The binder covers a surface made mostly of loops on a bacterial dinitrogenase iron-molybdenum cofactor biosynthesis domain-containing protein. Small nonpolar side chains, prolines and a tryptophan line the middle of this patch, with polar and charged groups around it. The binder, a 73-residue minibinder, lays two helices across it.

Target sequence: MKIAVPVWEGKVSPVFDTATRLLVVQMEGRREKERFTTPLHEEEPSRRCLYLKNIGVDTLICGAISRPFFEMLSAFGMEVIAWITGPQEKVIDAWMNGCLLREEFLMPGCSHDSLYGEG

Starting binder sequence: NKRREEKIREWARDILAQLREYMKRGKDKKALKLHRKYLKMMKRRLEKFSDEESKELAEEVEEIIEAIDEALQ

Folding the sequences together gives this model.
């Protein structure tokens, strides 16, 4: 399986919608097999989401993400774990160890539902 | 708690730095509006904190919001 993390300056990129670099980690069971970084230059929503699908991303771990991107990626069958902050290596380690949803990595008071449930 | 406040300041600094870089390139109006939404949310949170750095960040966030508004004209 493949996990992907938008990255910026060694951290999870704060906003997926405008992130320009994607770290892709191929997992074999609970172990990292290989990784690579690829540019993420597509800005048109359907092309940007299709790029992630064509790479074969199973799980996206990202910061902020707009509802249209979240819904489109989810429709492709991708798991989207949003509102994650921190150094990229700590976030990846936390995901591998089942600890990603600890308060340490979640932006306080933010959730996907609270952003889209407004109004 | 002070740790949660520092995470909010950290995220605000990261969004500001990344957004300044983004605005140097051609940019989509929809993306600018999205950032403005996040920045307004962060400004409201920073204004509730008592430290001087948070007040300075809130002013910096307001300056960028104004720059986005001008770019959207």
């Amino acid at each position: 399986m493949k996990i992907a993390v938008p990255v910026w300056e060694g951290k999870v990129s704060p906003v997926f919608d405008t992130a320009t670099r994607l770290l892709v980690v191929q997992m074999e069971g609970r172990r990292e097999k290989e990784r690579f970084t690829t540019p993420l230059h597509e800005e048109e929503p359907s092309r940007r989401c299709l790029y992630l699908k064509n790479i074969g991303v199973d799980t996206l771990i990202c910061g902020a993400i707009s509802r249209p991107f979240f819904e489109m990626l989810s429709a492709f069958g991708m798991e989207v774990i949003a509102w994650i902050t921190g150094p990229q290596e700590k976030v990846i380690d936390a995901w591998m160890n089942g600890c990603l949803l600890r308060e340490e990595f979640l932006m306080p008071g933010c959730s996907h539902d609270s952003l889209y449930g407004e109004g | 708690n002070k740790r949660r406040e520092e995470k909010i300041r950290e995220w605000a600094r990261d969004i500001l730095a990344q957004l300044r870089e983004y605005m140097k390139r051609g940019k989509d109006k929809k993306a600018l509006k999205l950032h403005r939404k996040y920045l307004k949310m962060m400004k409201r949170r920073l204004e509730k904190f008592s430290d001087e750095e948070s007040k300075e960040l809130a002013e910096e966030v307001e300056e960028i919001i104004e720059a986005i508004d001008e770019a959207l004209q």

All structures and binding outcomes here come from computation, not measurement. Each round edits the working design, meaning the best binder so far.

## Round 1: D14S

D14S seems to diminish predicted affinity. On the binder's first helix, D14 rests against target W8 and forms a salt bridge with target K11. Serine is shorter and uncharged, so it loses the bridge and only grazes target W8 and P14. Binder I15, Q18 and Y22 also lose contacts, and D14 stays.

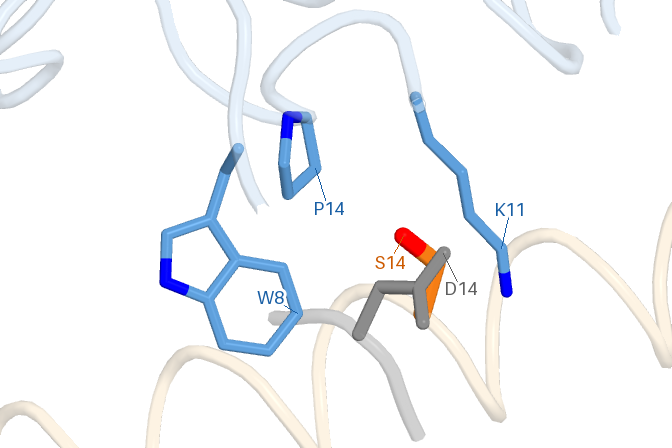
D14S near target W8, K11 and P14, with the old side chain gray, the new one orange and target residues blue. Dashes in these pictures mark polar contacts in a single prediction; the text counts only contacts that most of the models share.

## Round 2: W11V+Y22F+M41G

Were the binder to take on W11V+Y22F+M41G, the expected result would be a loss of binding. Binder W11 spreads over target P14, A64, W83, T85 and M107, whereas valine reaches only P108. Binder F22 still meets target T18, but G41 gives up methionine's contact with target C110, and binder Y38 slips off target V15 and A64. No single edit can be blamed, and none is kept.

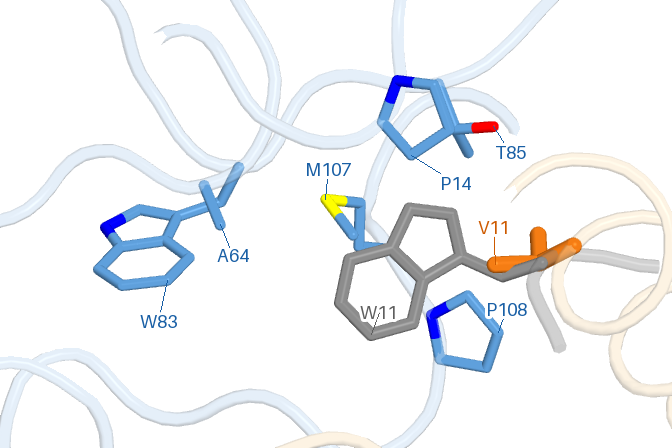
W11V among target P14, A64, W83, T85, M107 and P108.

## Round 3: R4Y+I15V+K37W

When introduced into this binder, R4Y+I15V+K37W impairs modelled binding. Tyrosine at position 4 stays against target P108 but cannot replace arginine's salt bridge to target E103. The smaller valine at binder position 15 holds target P14 and loses target V15. Position 37 makes no lasting contact either way. The lost interactions plausibly add up, and the set is dropped.

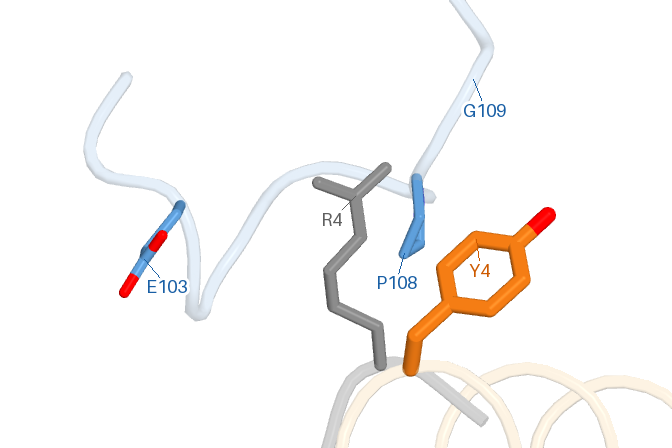
R4Y beside target E103, P108 and G109.

## Round 4: Y38F

Y38F appears to lower computed affinity. On the binder's second helix, Y38 lies against target V15, A64 and W83. Without the hydroxyl, the ring keeps only W83, and binder R4 and K7 lose polar links around target E103 and L106. This suggests a subtle change in how the binder sits. The starting sequence remains the working design.

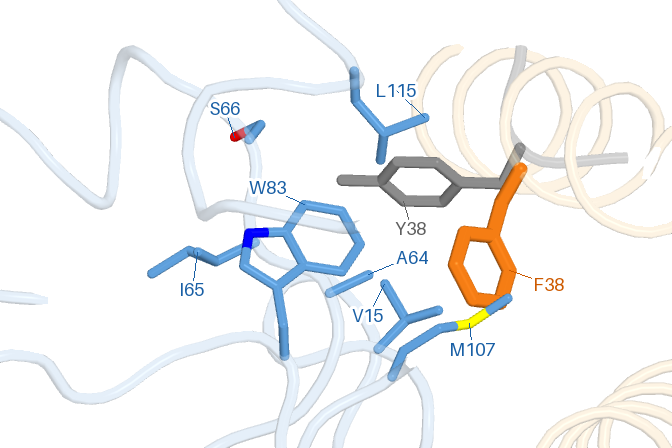
Y38F with nearby target residues including V15, A64 and W83.

## Round 5: W11V+A31L+L34F

With W11V+A31L+L34F, the predicted result is a large improvement in binding. The pose shifts. Binder V11 trades tryptophan's broad footprint for target T85 and P108, binder L31 brushes target D17 and F69, and binder F34 meets target S66 and P68 where leucine met D17 and S66. Binder Q18 gains a hydrogen bond to the backbone of target V15, and binder K27 a salt bridge to target E43.

Less bulk on one helix and more on the other may let the binder settle differently. W11V was also in the losing set of round 2, so the credit belongs to the combination, which becomes the working design.

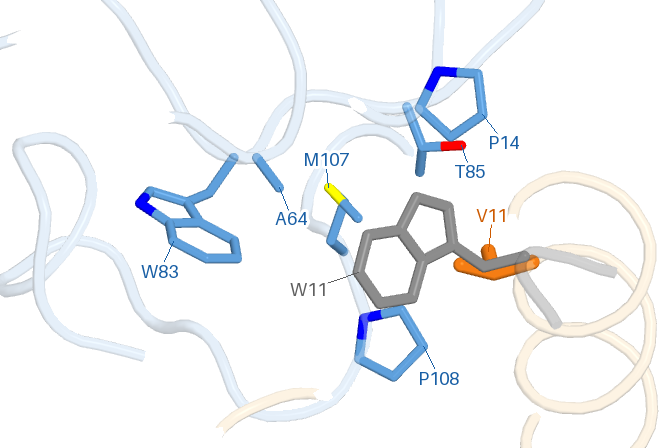
W11V beside target P14, A64, W83, T85, M107 and P108.

## Round 6: E6A

In this binder, E6A has essentially no effect on predicted binding. Neither glutamate nor alanine at this first-helix position engages the target steadily, and both suit a helix. Binder E21 comes near the like-charged target E9 without evident cost. The edit is not carried forward.

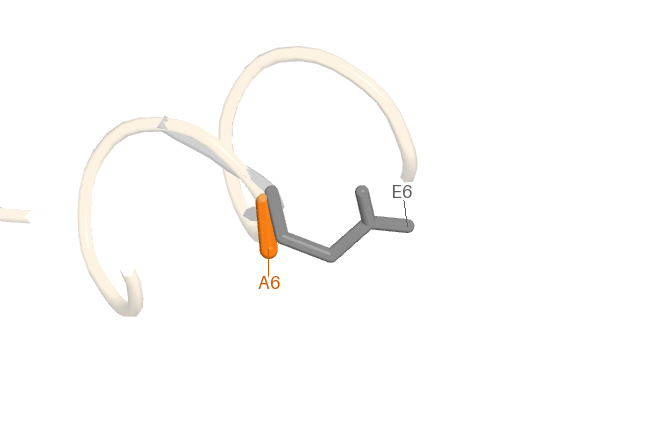
E6A, with no target residue close enough to be drawn.

## Round 7: Y22K

Y22K seems to diminish predicted affinity sharply. Lysine still touches target T18, as tyrosine did, while binder K27 loses its packing against target E43. A broad ring may cover the threonine better than a flexible, charged chain, but these modest contact changes do not explain so large a drop. Y22 stays.

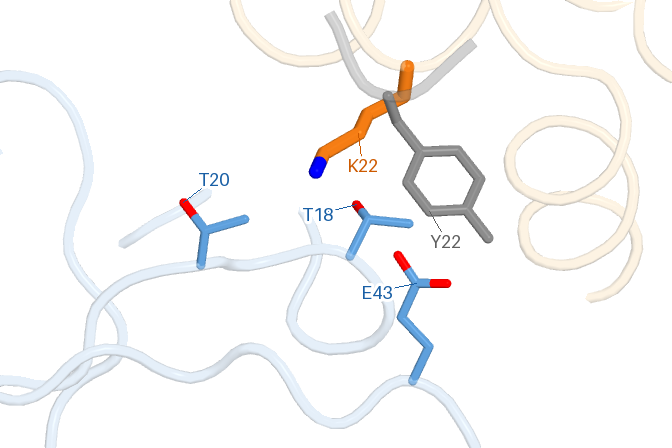
Y22K near target T18, T20 and E43.

## Round 8: R45L

Were the binder to adopt R45L, a large loss of binding would be expected. Both side chains merely skim target P108 and G109 from the second helix, and the changes lie elsewhere. Binder L31 and F34 gain packing, but Q18 loses its bond to the target V15 backbone and K27 lets go of target E43. The new packing may not repay those polar losses. R45 is retained.

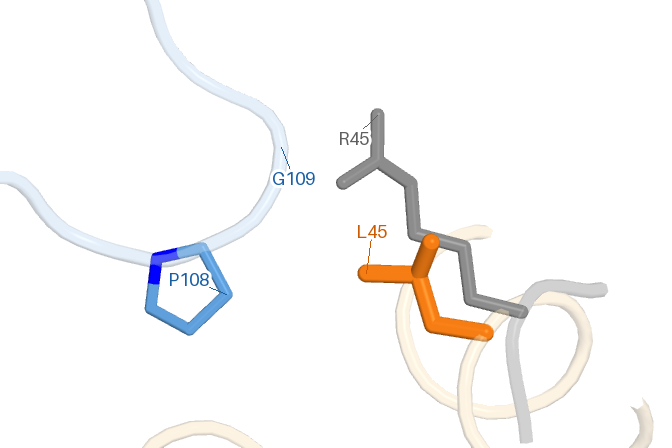
R45L beside target P108 and G109.

## Round 9: R25A

Introducing R25A leaves modelled binding about the same. The arginine, late in the first helix, only grazes target T20, and alanine makes no stable contact at all. Such a marginal interaction probably contributes little in this pose. The working design keeps R25.

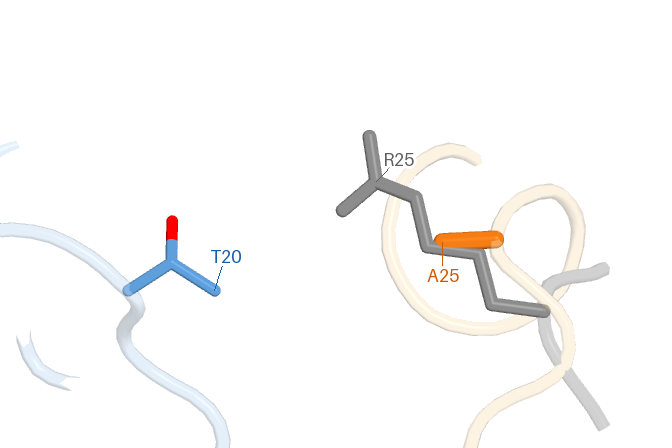
R25A near target T20.

## Round 10: K7Y+K27R+R45L

K7Y+K27R+R45L appears to reduce computed affinity greatly. Binder K7 donates hydrogen bonds to the target backbone at E103, E104 and L106. Tyrosine keeps only the L106 bond, while leaning on target T85 and P108. In the binder's loop, R27 preserves the salt bridge to target E43. Binder L45 settles on target P108, and binder I15 leaves target P14. Since R45L was very damaging alone, the other edits cannot be judged here. All are discarded.

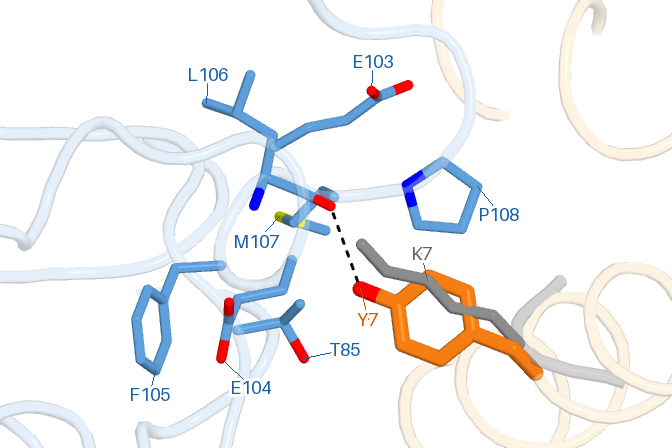
K7Y with target residues including T85, E103, E104, L106 and P108.

## Round 11: M41I

If the binder took on M41I, the prediction would be weaker binding. From the second helix, methionine lightly touches target P108 and G109, and isoleucine is just as loosely placed by G109 and L115. Binder K37 gains a salt bridge to target E118, but binder K7 loses bonds to the target backbone and binder M42 comes off target P108. The cost looks indirect, and M41 stays.

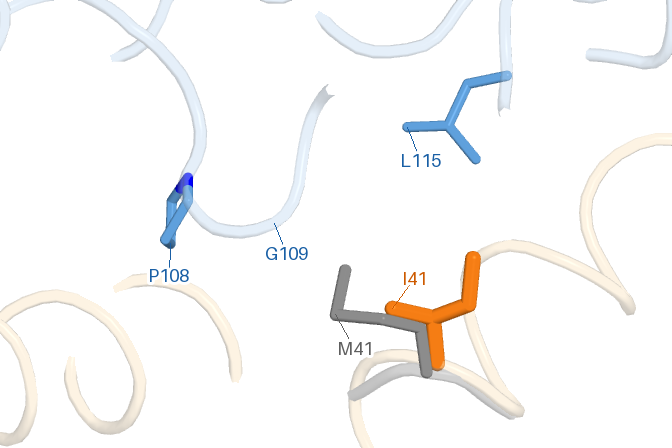
M41I near target P108, G109 and L115.

## Round 12: M41L

Placed in the same design, M41L impairs predicted binding too. Leucine only brushes target G109, and binder M42 again loses target P108, although binder K7 picks it up. Leucine is comfortable in helices, so isoleucine's branching near the backbone cannot explain both results. Methionine's longer, flexible chain may help seat its neighbour, and it is kept.

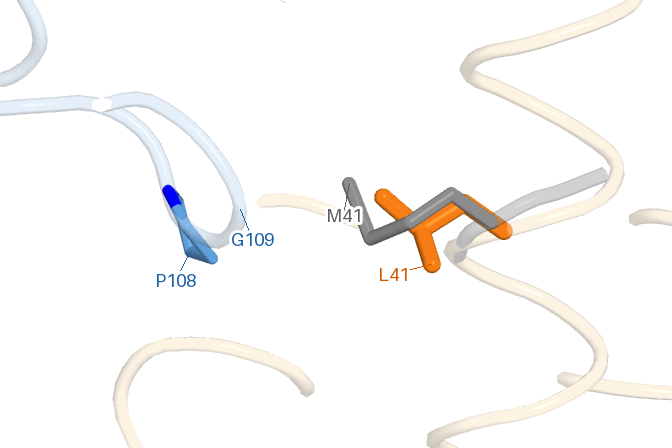
M41L beside target P108 and G109.

## Round 13: H35Q

H35Q seems to weaken modelled affinity. On the second helix, H35 nestles among target V15, D17, A64, I65 and S66 and hydrogen-bonds to D17. Glutamine touches only target V15 and T18, bonding to the latter, and binder Q18 exchanges its bonds to target S13 and V15 for the T18 backbone. The flat, polar ring probably fits here better than a flexible amide. H35 remains.

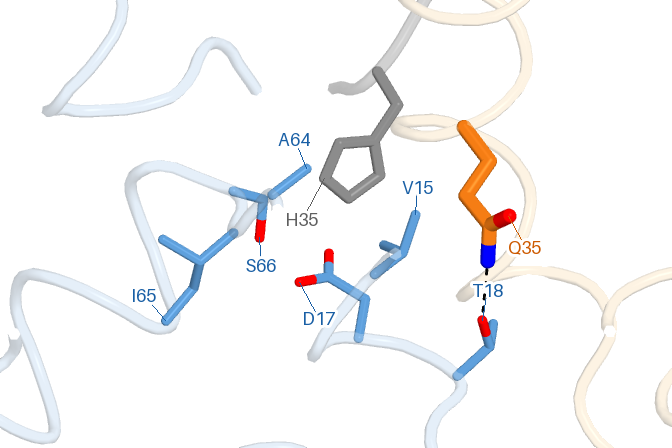
H35Q among target V15, D17, T18, A64, I65 and S66.

## Round 14: F34V

Were the binder to carry F34V, the computed result would be a loss of binding. Phenylalanine reaches target S66 and P68, while valine meets D17 and S66, as the original leucine did. Binder H35 switches from target D17 to T18, and binder Q18 loses its bond to the target V15 backbone. Position 34 appears to benefit from a large side chain, and F34 stays.

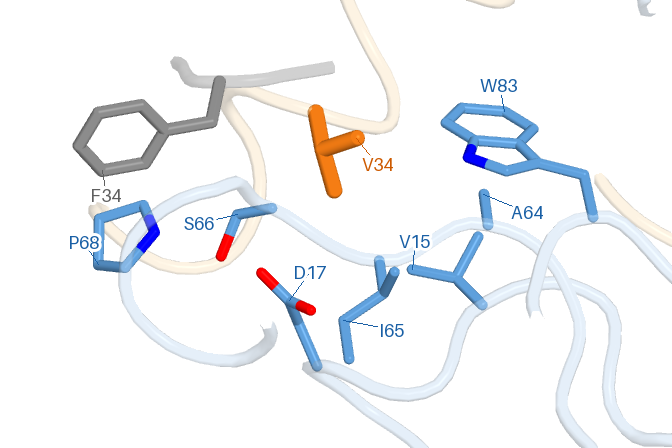
F34V with target residues including D17, S66 and P68.

## Round 15: Y38L

When introduced into this binder, Y38L improves predicted binding. In the working design, Y38 lies against target W83 and M107 and bonds to the P108 backbone. Leucine instead fits against the nonpolar cluster of target V15, A64 and W83. Binder V11 picks up target M107 and binder K7 gains target T85 and P108, although some contacts go, including the bond from binder Q18 to target S13.

Y38F, tried in the earlier pose, lost target V15 and A64, so reaching that cluster seems to matter more than simply removing the hydroxyl. Y38L joins the working design.

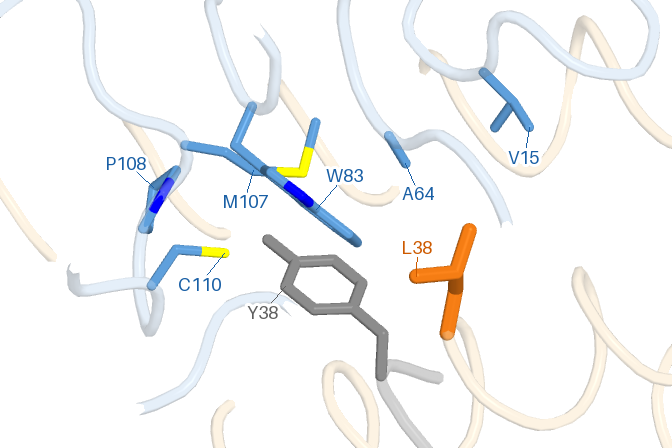
Y38L among target V15, A64, W83, M107, P108 and C110.

## Round 16: E10L+I15R+L31I

E10L+I15R+L31I seems to cut predicted affinity severely. Beforehand, binder E10 forms a salt bridge with target K11, binder I15 covers target P14 and V15, and binder L31 rests on target D17 and T18. The variant cannot be placed reliably on the target, so its contacts are unknown. Removing a salt bridge and pushing arginine into a nonpolar patch are plausible causes, but neither is isolated. The set is dropped.

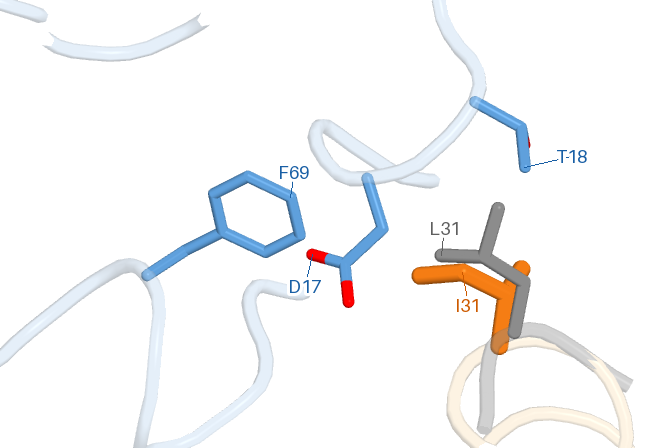
L31I near target D17, T18 and F69, with the variant laid onto the earlier design's pose.

## The final design

The best design overall is the one from round 15. It carries W11V+A31L+L34F+Y38L, has a confidently modelled interface and is predicted to bind far better than the start.

Final binder sequence: NKRREEKIREVARDILAQLREYMKRGKDKKLLKFHRKLLKMMKRRLEKFSDEESKELAEEVEEIIEAIDEALQ

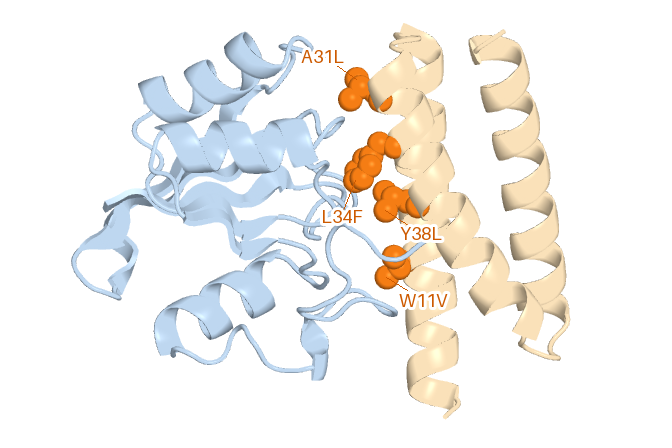
The whole final complex, with the target pale blue, the binder pale orange and side chains that differ from the start as orange spheres.

## What this target wants

The predictions favor close, largely nonpolar packing around target P14, V15, A64 and W83, supplied by binder I15, F34, H35 and L38. Single edits support a large ring over valine at 34, histidine over glutamine at 35, and leucine over tyrosine at 38. A small V11 against target M107 and L31 against target D17 and T18 are supported only as a combination with F34.

Around that core, the models favor polar partners and aromatic cover. Acidic binder E10 and D14 pair with target K11, binder K7 and Q18 hydrogen-bond to the target's backbone and threonines, and binder Y22 covers target T18.

The predictions argue against serine at binder position 14, lysine at 22, and branched nonpolar replacements for M41 or R45. Binder E6 and R25 tolerate alanine without gain, but sparse contact does not guarantee such freedom: M41 and R45 hardly reach the target, yet changing them disturbs contacts elsewhere and weakens predicted binding.